# Reshaping a minibinder against a gamma-butyrobetaine hydroxylase-like domain

The surface this binder covers combines a helix bearing charged side chains, strands with exposed hydrophobic residues, and largely polar loops. It belongs to the gamma-butyrobetaine hydroxylase-like N-terminal domain-containing protein of Pirellula sp. SH-Sr6A.

Target sequence: MMHRPKSLKLSPRRSLEIEWDDGAVLDYPFRHLRDACPCATCKEKKRASDGKPANPLAILAPSETVPLSVAEVRPVGNYAYNIGFSDGHSSGLFTIEYLRQIGKPMPPP

Starting design, a helical minibinder of 90 residues: GLAVRIIKKEMREDIRLFKKLAKDTAKEYAQLGNSPKMKQKAKKHIQEEKQIFLMGFMMDLEEYLPNDPKLKKKFFDKFMKELDKIVKKA

Computed backbone of the complex, before any changes:
Amino acid sequence: MMHRPKSLKLSPRRSLEIEWDDGAVLDYPFRHLRDACPCATCKEKKRASDGKPANPLAILAPSETVPLSVAEVRPVGNYAYNIGFSDGHSSGLFTIEYLRQIGKPMPPP
Amino acid sequence: GLAVRIIKKEMREDIRLFKKLAKDTAKEYAQLGNSPKMKQKAKKHIQEEKQIFLMGFMMDLEEYLPNDPKLKKKFFDKFMKELDKIVKKA
Repeated sequence: MMHRPKSLKLSPRRSLEIEWDDGAVLDYPFRHLRDACPCATCKEKKRASDGKPANPLAILAPSETVPLSVAEVRPVGNYAYNIGFSDGHSSGLFTIEYLRQIGKPMPPP
Repeated sequence: GLAVRIIKKEMREDIRLFKKLAKDTAKEYAQLGNSPKMKQKAKKHIQEEKQIFLMGFMMDLEEYLPNDPKLKKKFFDKFMKELDKIVKKA
């Protein structure tokens, strides 16, 4: 049985919280969503960097030092959400099934 | 009726969003390279995005127009035609 979201809200922990129709509440830290983005360009960037040694003098690009946020969440029917991020990446399409799969337990109070 | 108004609104919003996503996807691939292979990957990815939007719109049609197969087909065909135009321009 596929579960469906009942509500989505942004948390003070820089995460998305989704309450599901089975009563589960799952946590999606913004970085986790960004890293789990299923788009092929994210996969291509990841592969391109895997064979390169880290440059210790180029610790972080400026965009990597700014806290990541979710700029928009837009439904695509009852099948997926488009999630746009503050780093300019807005092509992320997360199916409902995938969101259920990658959700994390809520942190303790 | 109300169902048709909802479907028309959803169709317009989905077309606008897909247009933005297809354009963004093409830009992201172009930043990785201009080779014919990279352009083919961009087009394939945009086709996959199209399929997600088609599935989502089909679910909307089944929710709001469950008993009118002719009207559902008319809206679905129009939606697919509009998305195909966007894929061609991307």

Every structure and binding outcome here comes from computation, with no experiment behind it.

The binder's first helix runs across the target's Arg74, Asn82, Ser90 and Ser91 to the helix carrying Thr41. Its second helix reaches from the target's Glu44 past Leu93 to Tyr79. Each step makes replacements in the baseline, the best binder design so far.

## Step 1: threonine 25 to serine, glutamate 63 to serine

With Ser25 and Ser63, predicted binding is about the same, and the baseline stays. Binder Thr25 only grazes target Thr41 and Ser91, while binder Glu63 hydrogen-bonds to target Asn78. The variant's pose is uncertain, but the tie suggests that neither original side chain is essential.

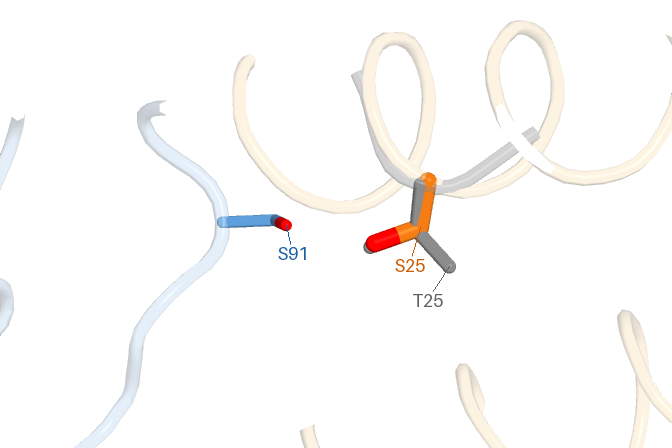
Threonine 25 to serine near target Ser91, with the old side chain gray, the new one orange and the target's residues blue. Throughout, dashed lines are the polar contacts of just the one model drawn; the text goes by what most predictions agree on, which may be fewer bonds.

## Step 2: leucine 17 to arginine, leucine 32 to serine

The design with Arg17 and Ser32 ranks worse and is dropped. In the baseline's first helix, Leu17 rests against target Arg74 and Asn82, and Leu32 against target Glu44 and Lys45. The new contacts cannot be modelled reliably. Arginine may be repelled by Arg74, and serine may be too small to replace leucine's packing.

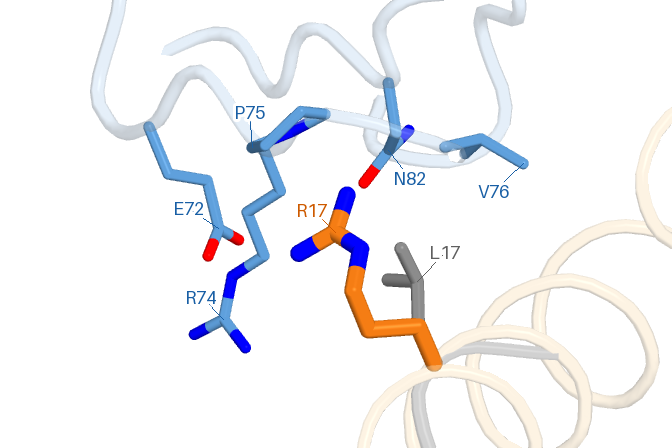
Leucine 17 to arginine, laid onto the baseline's pose, near target Glu72, Arg74 and Asn82.

## Step 3: lysine 41 to asparagine, phenylalanine 53 to valine

Asn41 and Val53 make a poorer predicted binder. On the second helix, the baseline's Lys41 forms a salt bridge with target Glu44, and its Phe53 covers target Val76 and Leu93. Asparagine has no charge and valine has less reach, so either interaction could suffer, though no dependable pose shows which.

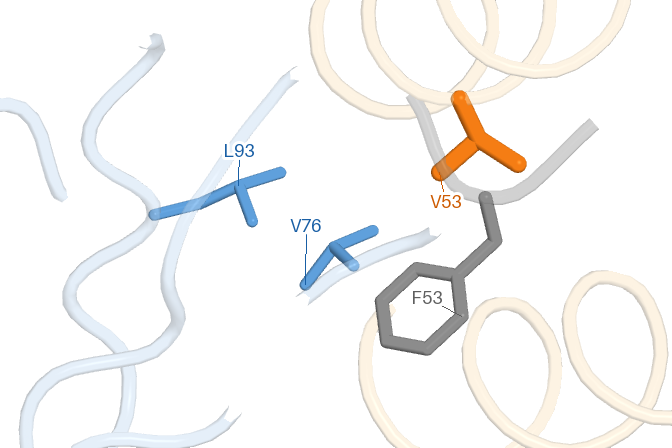
Phenylalanine 53 to valine beside target Val76 and Leu93.

## Step 4: glutamate 49 to glutamine, phenylalanine 53 to threonine

Predicted binding is weaker with Gln49 and Thr53, and neither is kept. Both original side chains lie against target Leu93. The variant's geometry is unresolved, but a small, polar threonine is plausibly poor cover for this hydrophobic patch. Removing the charge at binder position 49 may also matter.

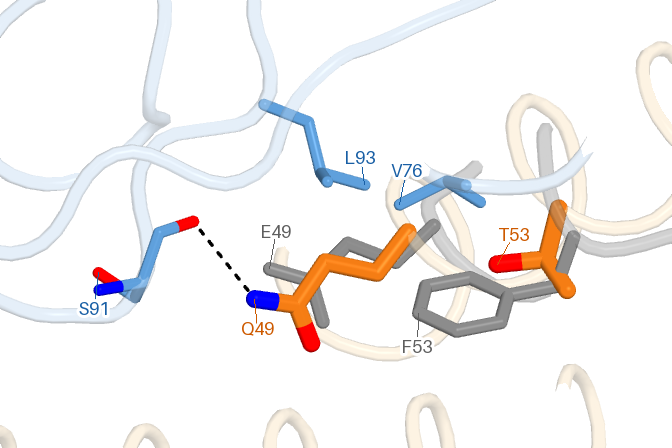
Glutamate 49 to glutamine and phenylalanine 53 to threonine, with target Val76, Ser91 and Leu93.

## Step 5: leucine 21 to methionine, leucine 32 to valine

The pairing of Met21 and Val32 comes out behind in the prediction. Binder Leu21 sits against target Asn82 and Ser91, where a more flexible methionine might settle less well. Valine may fall short of target Glu44 and Lys45. Without a trustworthy pose, both ideas remain inferences.

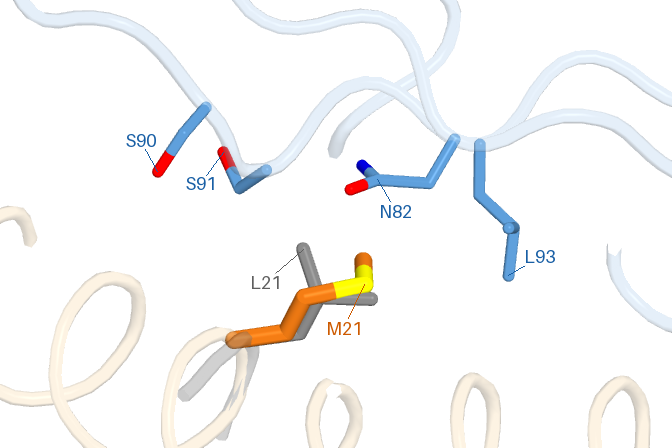
Leucine 21 to methionine among target Asn82, Ser90, Ser91 and Leu93.

## Step 6: threonine 25 to phenylalanine, glutamate 49 to glutamine

Carrying Phe25 and Gln49, the binder ranks worse. Its placement is unclear, but a bulky ring could crowd target Thr41 and Ser91, which threonine just brushes. Binder Gln49 also appears in the weaker design of step 4, so it is an equally reasonable suspect.

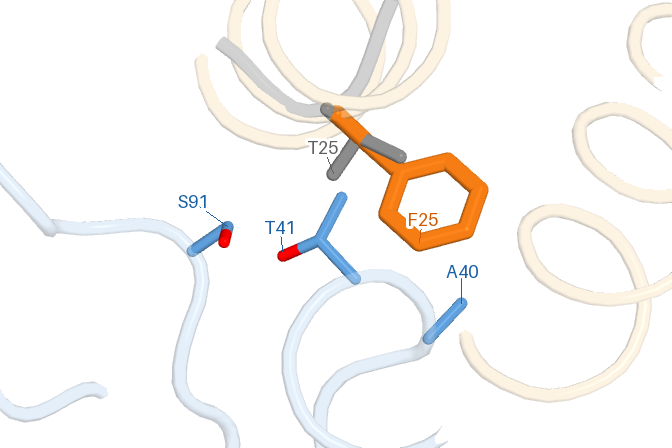
Threonine 25 to phenylalanine near target Ala40, Thr41 and Ser91.

## Step 7: aspartate 14 to valine, leucine 17 to glutamine

Val14 and Gln17 leave predicted binding essentially unchanged and are not carried forward. Binder Asp14 has no lasting target contact to lose, whereas Leu17 touches target Arg74 and Asn82. Although the new side chains cannot be placed with confidence, position 17 seems to tolerate a neutral polar residue, at least in this pairing.

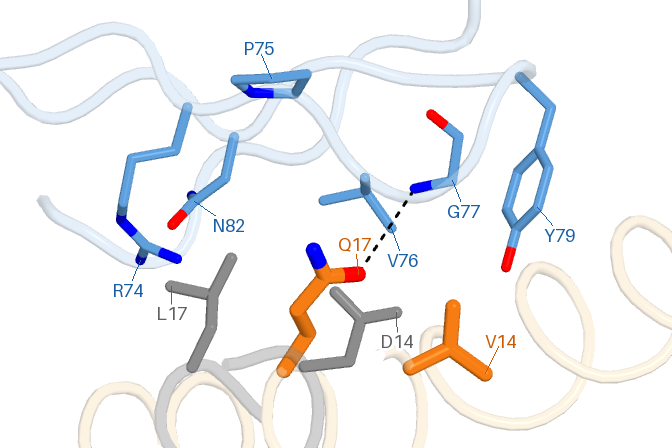
Leucine 17 to glutamine and aspartate 14 to valine, near target Arg74, Pro75, Val76 and Asn82.

## Step 8: glutamate 28 to threonine, phenylalanine 53 to tyrosine

The variant with Thr28 and Tyr53 is a poorer predicted binder. The baseline's Glu28 hydrogen-bonds to target Thr41, His89 and Ser91, a polar cluster well suited to a carboxylate. Threonine is probably too short to span it, while tyrosine brings a hydroxyl toward the hydrophobic patch. No reliable structure separates these possible costs.

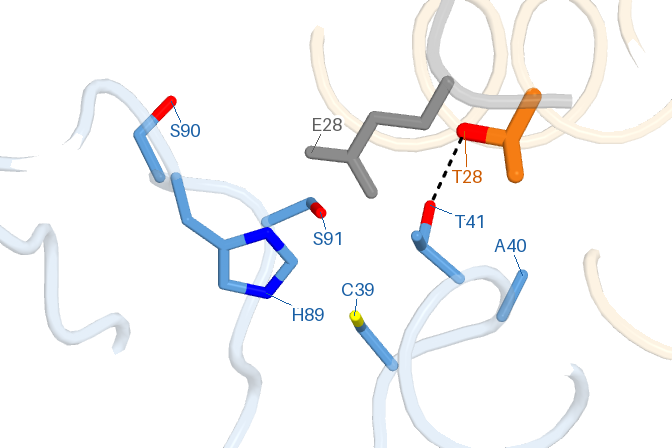
Glutamate 28 to threonine near target Thr41, His89, Ser90 and Ser91.

## Step 9: leucine 21 to methionine, glutamate 28 to lysine

Predicted binding is weaker with Met21 and Lys28, so the starting design remains the baseline. Lysine reverses the charge and cannot accept hydrogen bonds as glutamate does, which may disrupt the link to target Thr41 and Ser91. However, the pose is uncertain, and binder Met21, also present in step 5, could contribute.

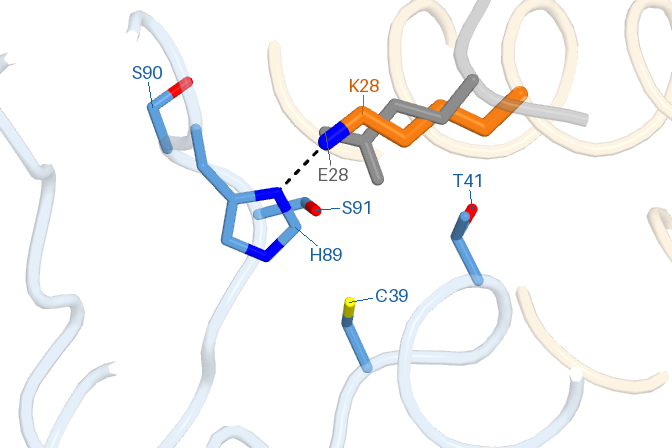
Glutamate 28 to lysine near target Cys39, Thr41, His89 and Ser91.

## Step 10: isoleucine 52 to phenylalanine, phenylalanine 53 to serine

Phe52 with Ser53 ranks worse. The baseline's Ile52 nestles against target Tyr79 and Leu93. Neighbouring helix positions point about 100 degrees apart, so a ring added at 52 probably cannot stand in for the one removed from 53, though the new arrangement is unresolved.

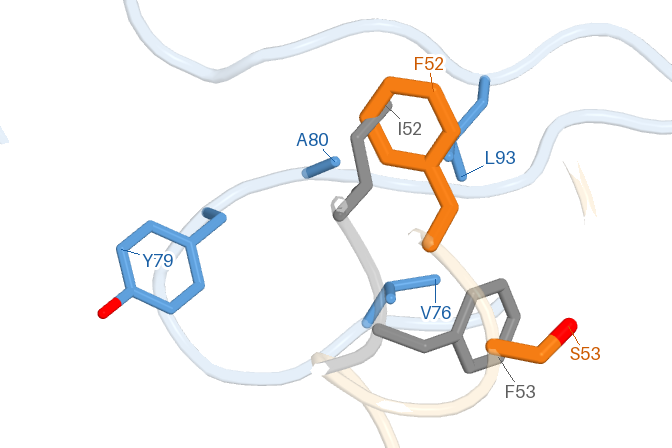
Isoleucine 52 to phenylalanine and phenylalanine 53 to serine, with target Val76, Tyr79, Ala80 and Leu93.

## Step 11: histidine 45 to glutamine, leucine 54 to lysine

With Gln45 and Lys54, predicted binding is stronger, and this design becomes the baseline. Binder His45 lies against target Cys39 and Ala40 and hydrogen-bonds to the Ala40 backbone. Glutamine, with its side-chain amide, keeps that bond and the Ala40 packing. Binder position 54 has no steady target contact before or after, and binder Glu28 loses its packing against target Thr41.

These contacts do not explain the gain, and neither replacement can be credited alone.

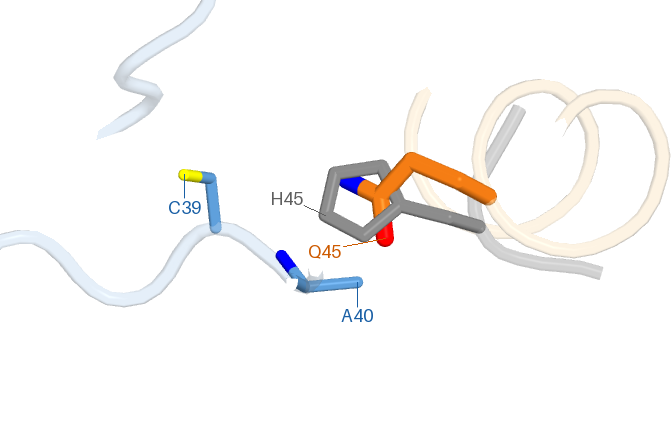
Histidine 45 to glutamine beside target Cys39 and Ala40.

## Step 12: leucine 17 to isoleucine, methionine 59 to phenylalanine

Ile17 and Phe59 put the design far behind the new baseline in the prediction. Before the change, binder Leu17 touches target Arg74, and binder Met59 lies along target Asn78 and Tyr79. The variant has no credible pose. A rigid ring may not fit where methionine can bend, or isoleucine's branching near the backbone may disturb the first helix's fit.

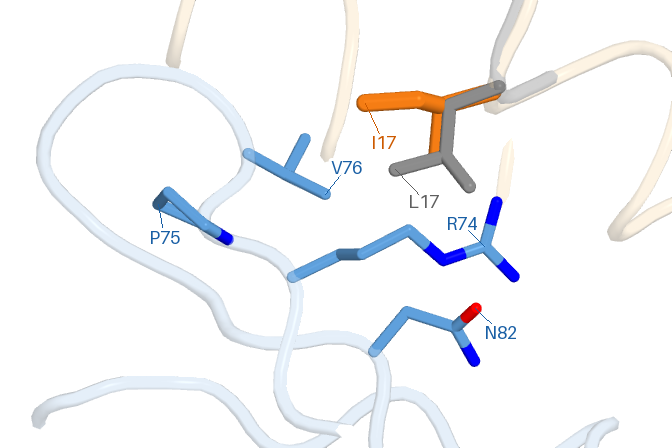
Leucine 17 to isoleucine near target Arg74, Pro75, Val76 and Asn82.

## Step 13: glutamine 45 to lysine, methionine 55 to tyrosine

The binder with Lys45 and Tyr55 ranks worse and is set aside. Lysine may fail to reproduce glutamine's hydrogen bond to the backbone of target Ala40. Tyrosine may be too bulky where binder Met55 meets target Tyr79. The model is too uncertain to check either explanation.

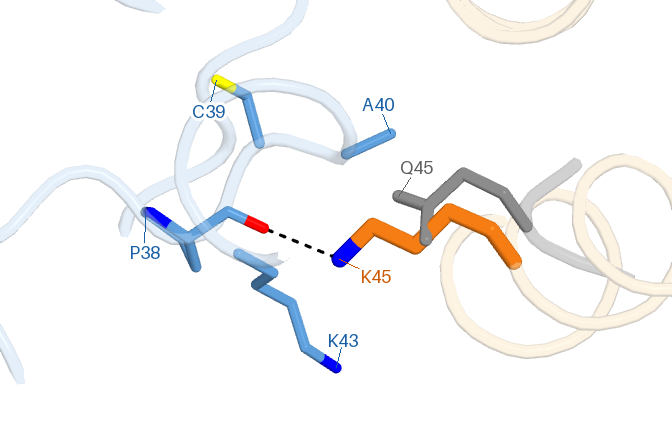
Glutamine 45 to lysine near target Pro38, Cys39, Ala40 and Lys43.

## Step 14: tyrosine 29 to leucine, glutamate 49 to aspartate

Leu29 and Asp49 make a far better predicted binder, and both enter the baseline. In the outgoing baseline, Tyr29 touches target Thr41; leucine contacts Ala40 as well. Aspartate keeps glutamate's charge and its contact with target Leu93 on a shorter side chain.

Other contacts shift too. Binder Glu28 regains its packing against target Thr41, and binder Leu32 picks up target Glu44 and Lys45 again. Hydrogen bonds disappear between binder Asp24 and target Ser90, and between binder Glu28 and target His89. The smaller side chains may let the binder seat more snugly on the target helix, outweighing those losses, but their separate contributions are unknown.

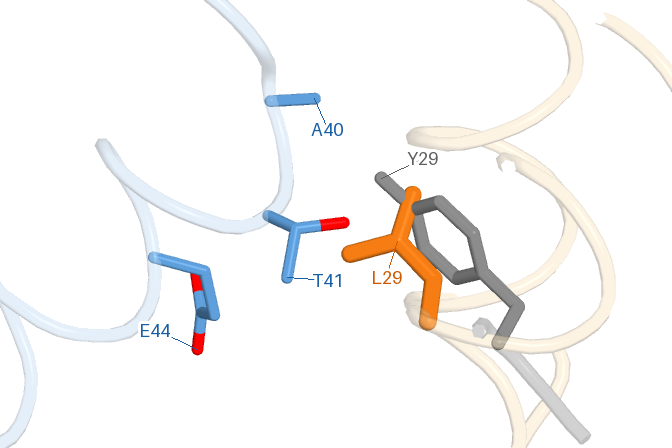
Tyrosine 29 to leucine beside target Ala40, Thr41 and Glu44.

## Step 15: alanine 26 to lysine, lysine 89 to serine

The design with Lys26 and Ser89 ranks level with the baseline, which stays. Neither binder position, on the first and third helices respectively, holds a target contact before or after. Moving a positive charge between them appears to matter little.

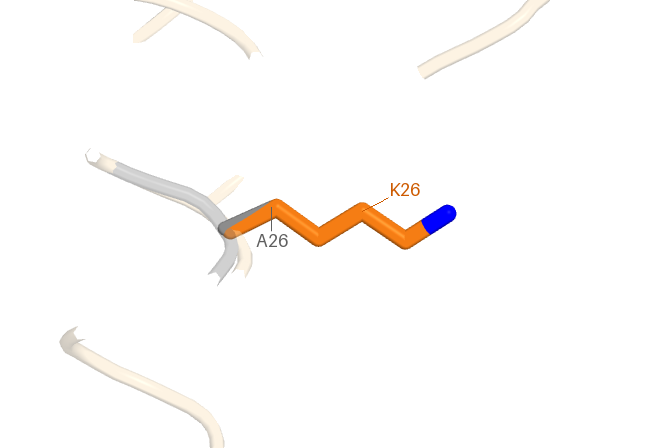
Alanine 26 to lysine, with no target residue close enough to draw.

## Step 16: aspartate 14 to asparagine, glutamine 51 to glutamate

Predicted binding holds steady with Asn14 and Glu51, and neither is adopted. Binder residue 14 skims target Pro75 as either acid or amide, and binder residue 51 makes no persistent contact. Both probably lie too far out for their charge to count for much.

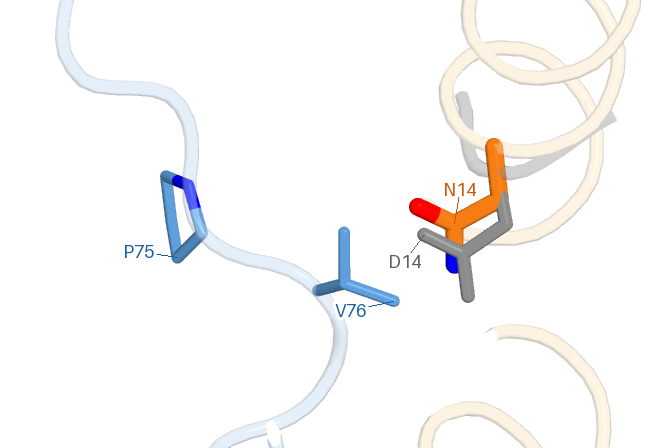
Aspartate 14 to asparagine near target Pro75 and Val76.

## Step 17: leucine 71 to alanine, aspartate 77 to asparagine

Ala71 and Asn77 come out about even in the prediction, leaving the baseline in place. Both sit on the binder's third helix, and neither the old nor the new side chains engage the target steadily, which likely explains the tie.

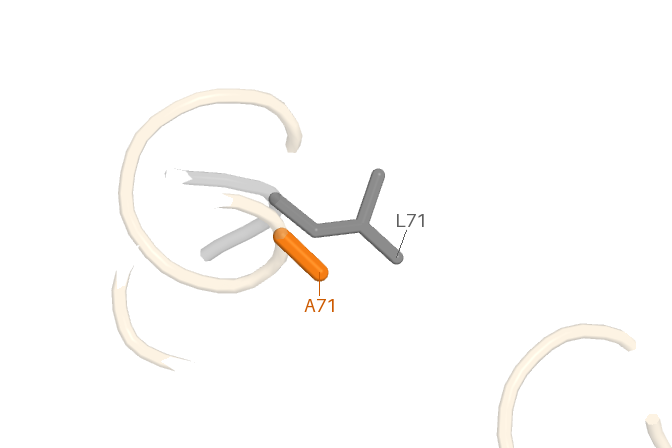
Leucine 71 to alanine, with no target residue within drawing range.

## Step 18: alanine 26 to lysine, glutamine 47 to leucine

With Lys26 and Leu47, the binder ranks much the same, and the baseline is retained. Neither position has a stable target contact in either form. Elsewhere, binder Leu21 loses its packing against target Asn82, and binder Leu32 against target Thr41, apparently at little cost.

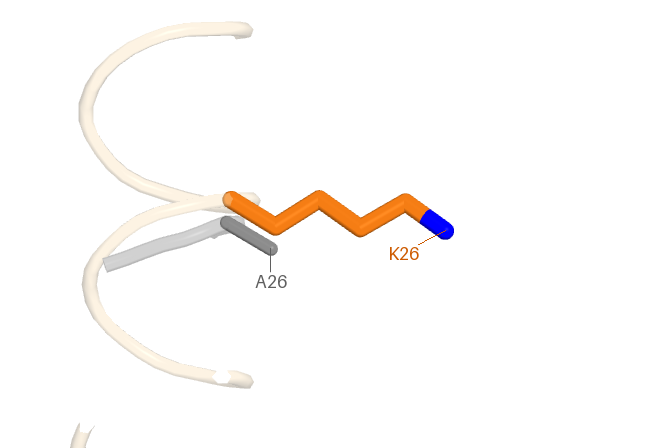
Alanine 26 to lysine in this variant, with no target residue near enough to show.

## The resulting design

The best design overall comes from step 14 and ranks far better than the start. It carries histidine 45 to glutamine, leucine 54 to lysine, tyrosine 29 to leucine and glutamate 49 to aspartate, and its interface is predicted with confidence.

Final sequence: GLAVRIIKKEMREDIRLFKKLAKDTAKELAQLGNSPKMKQKAKKQIQEDKQIFKMGFMMDLEEYLPNDPKLKKKFFDKFMKELDKIVKKA

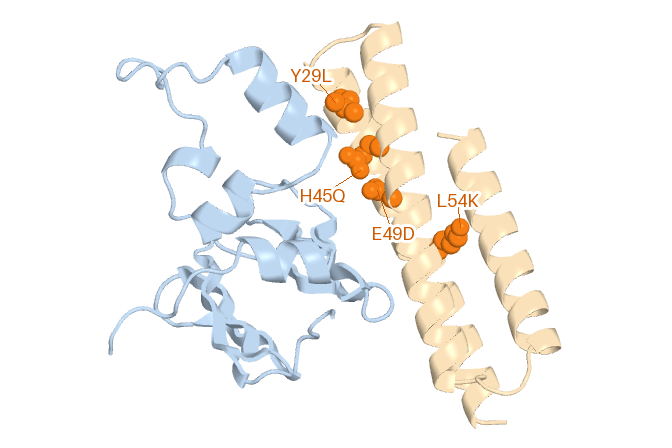
The whole final complex, with the target pale blue, the binder pale orange and side chains that differ from the start as orange spheres.

## What this target wants from a binder

Over the target's strands, the predictions favor hydrophobic cover. Binder Phe53 lies on target Val76 and Leu93, binder Ile52 on target Tyr79, Leu93 and Thr95, and the binder's flexible Met55 and Met59 on target Tyr79. Binder Leu17 and Leu21 extend that cover around target Asn82.

Along the target's helix, they favor leucines at binder positions 29 and 32, with binder Lys41 pairing with target Glu44. The preferred polar residues on the binder are Glu28, reaching target Thr41 and Ser91; Gln45, bonding to the backbone of target Ala40; and a short, acidic Asp49 beside target Leu93.

Because replacements come in pairs, warnings about single binder positions are inferences. The predictions argue against shrinking Phe53 or adding polarity to it, shortening Leu32, and removing the carboxylate at 28 or 49. Designs with methionine at 21, lysine at 45, or new aromatic rings at 25, 52, 55 or 59 also rank worse, and Ile17 with Phe59 ranks far worse. Steps confined to positions with little or no target contact leave predicted binding about where it is.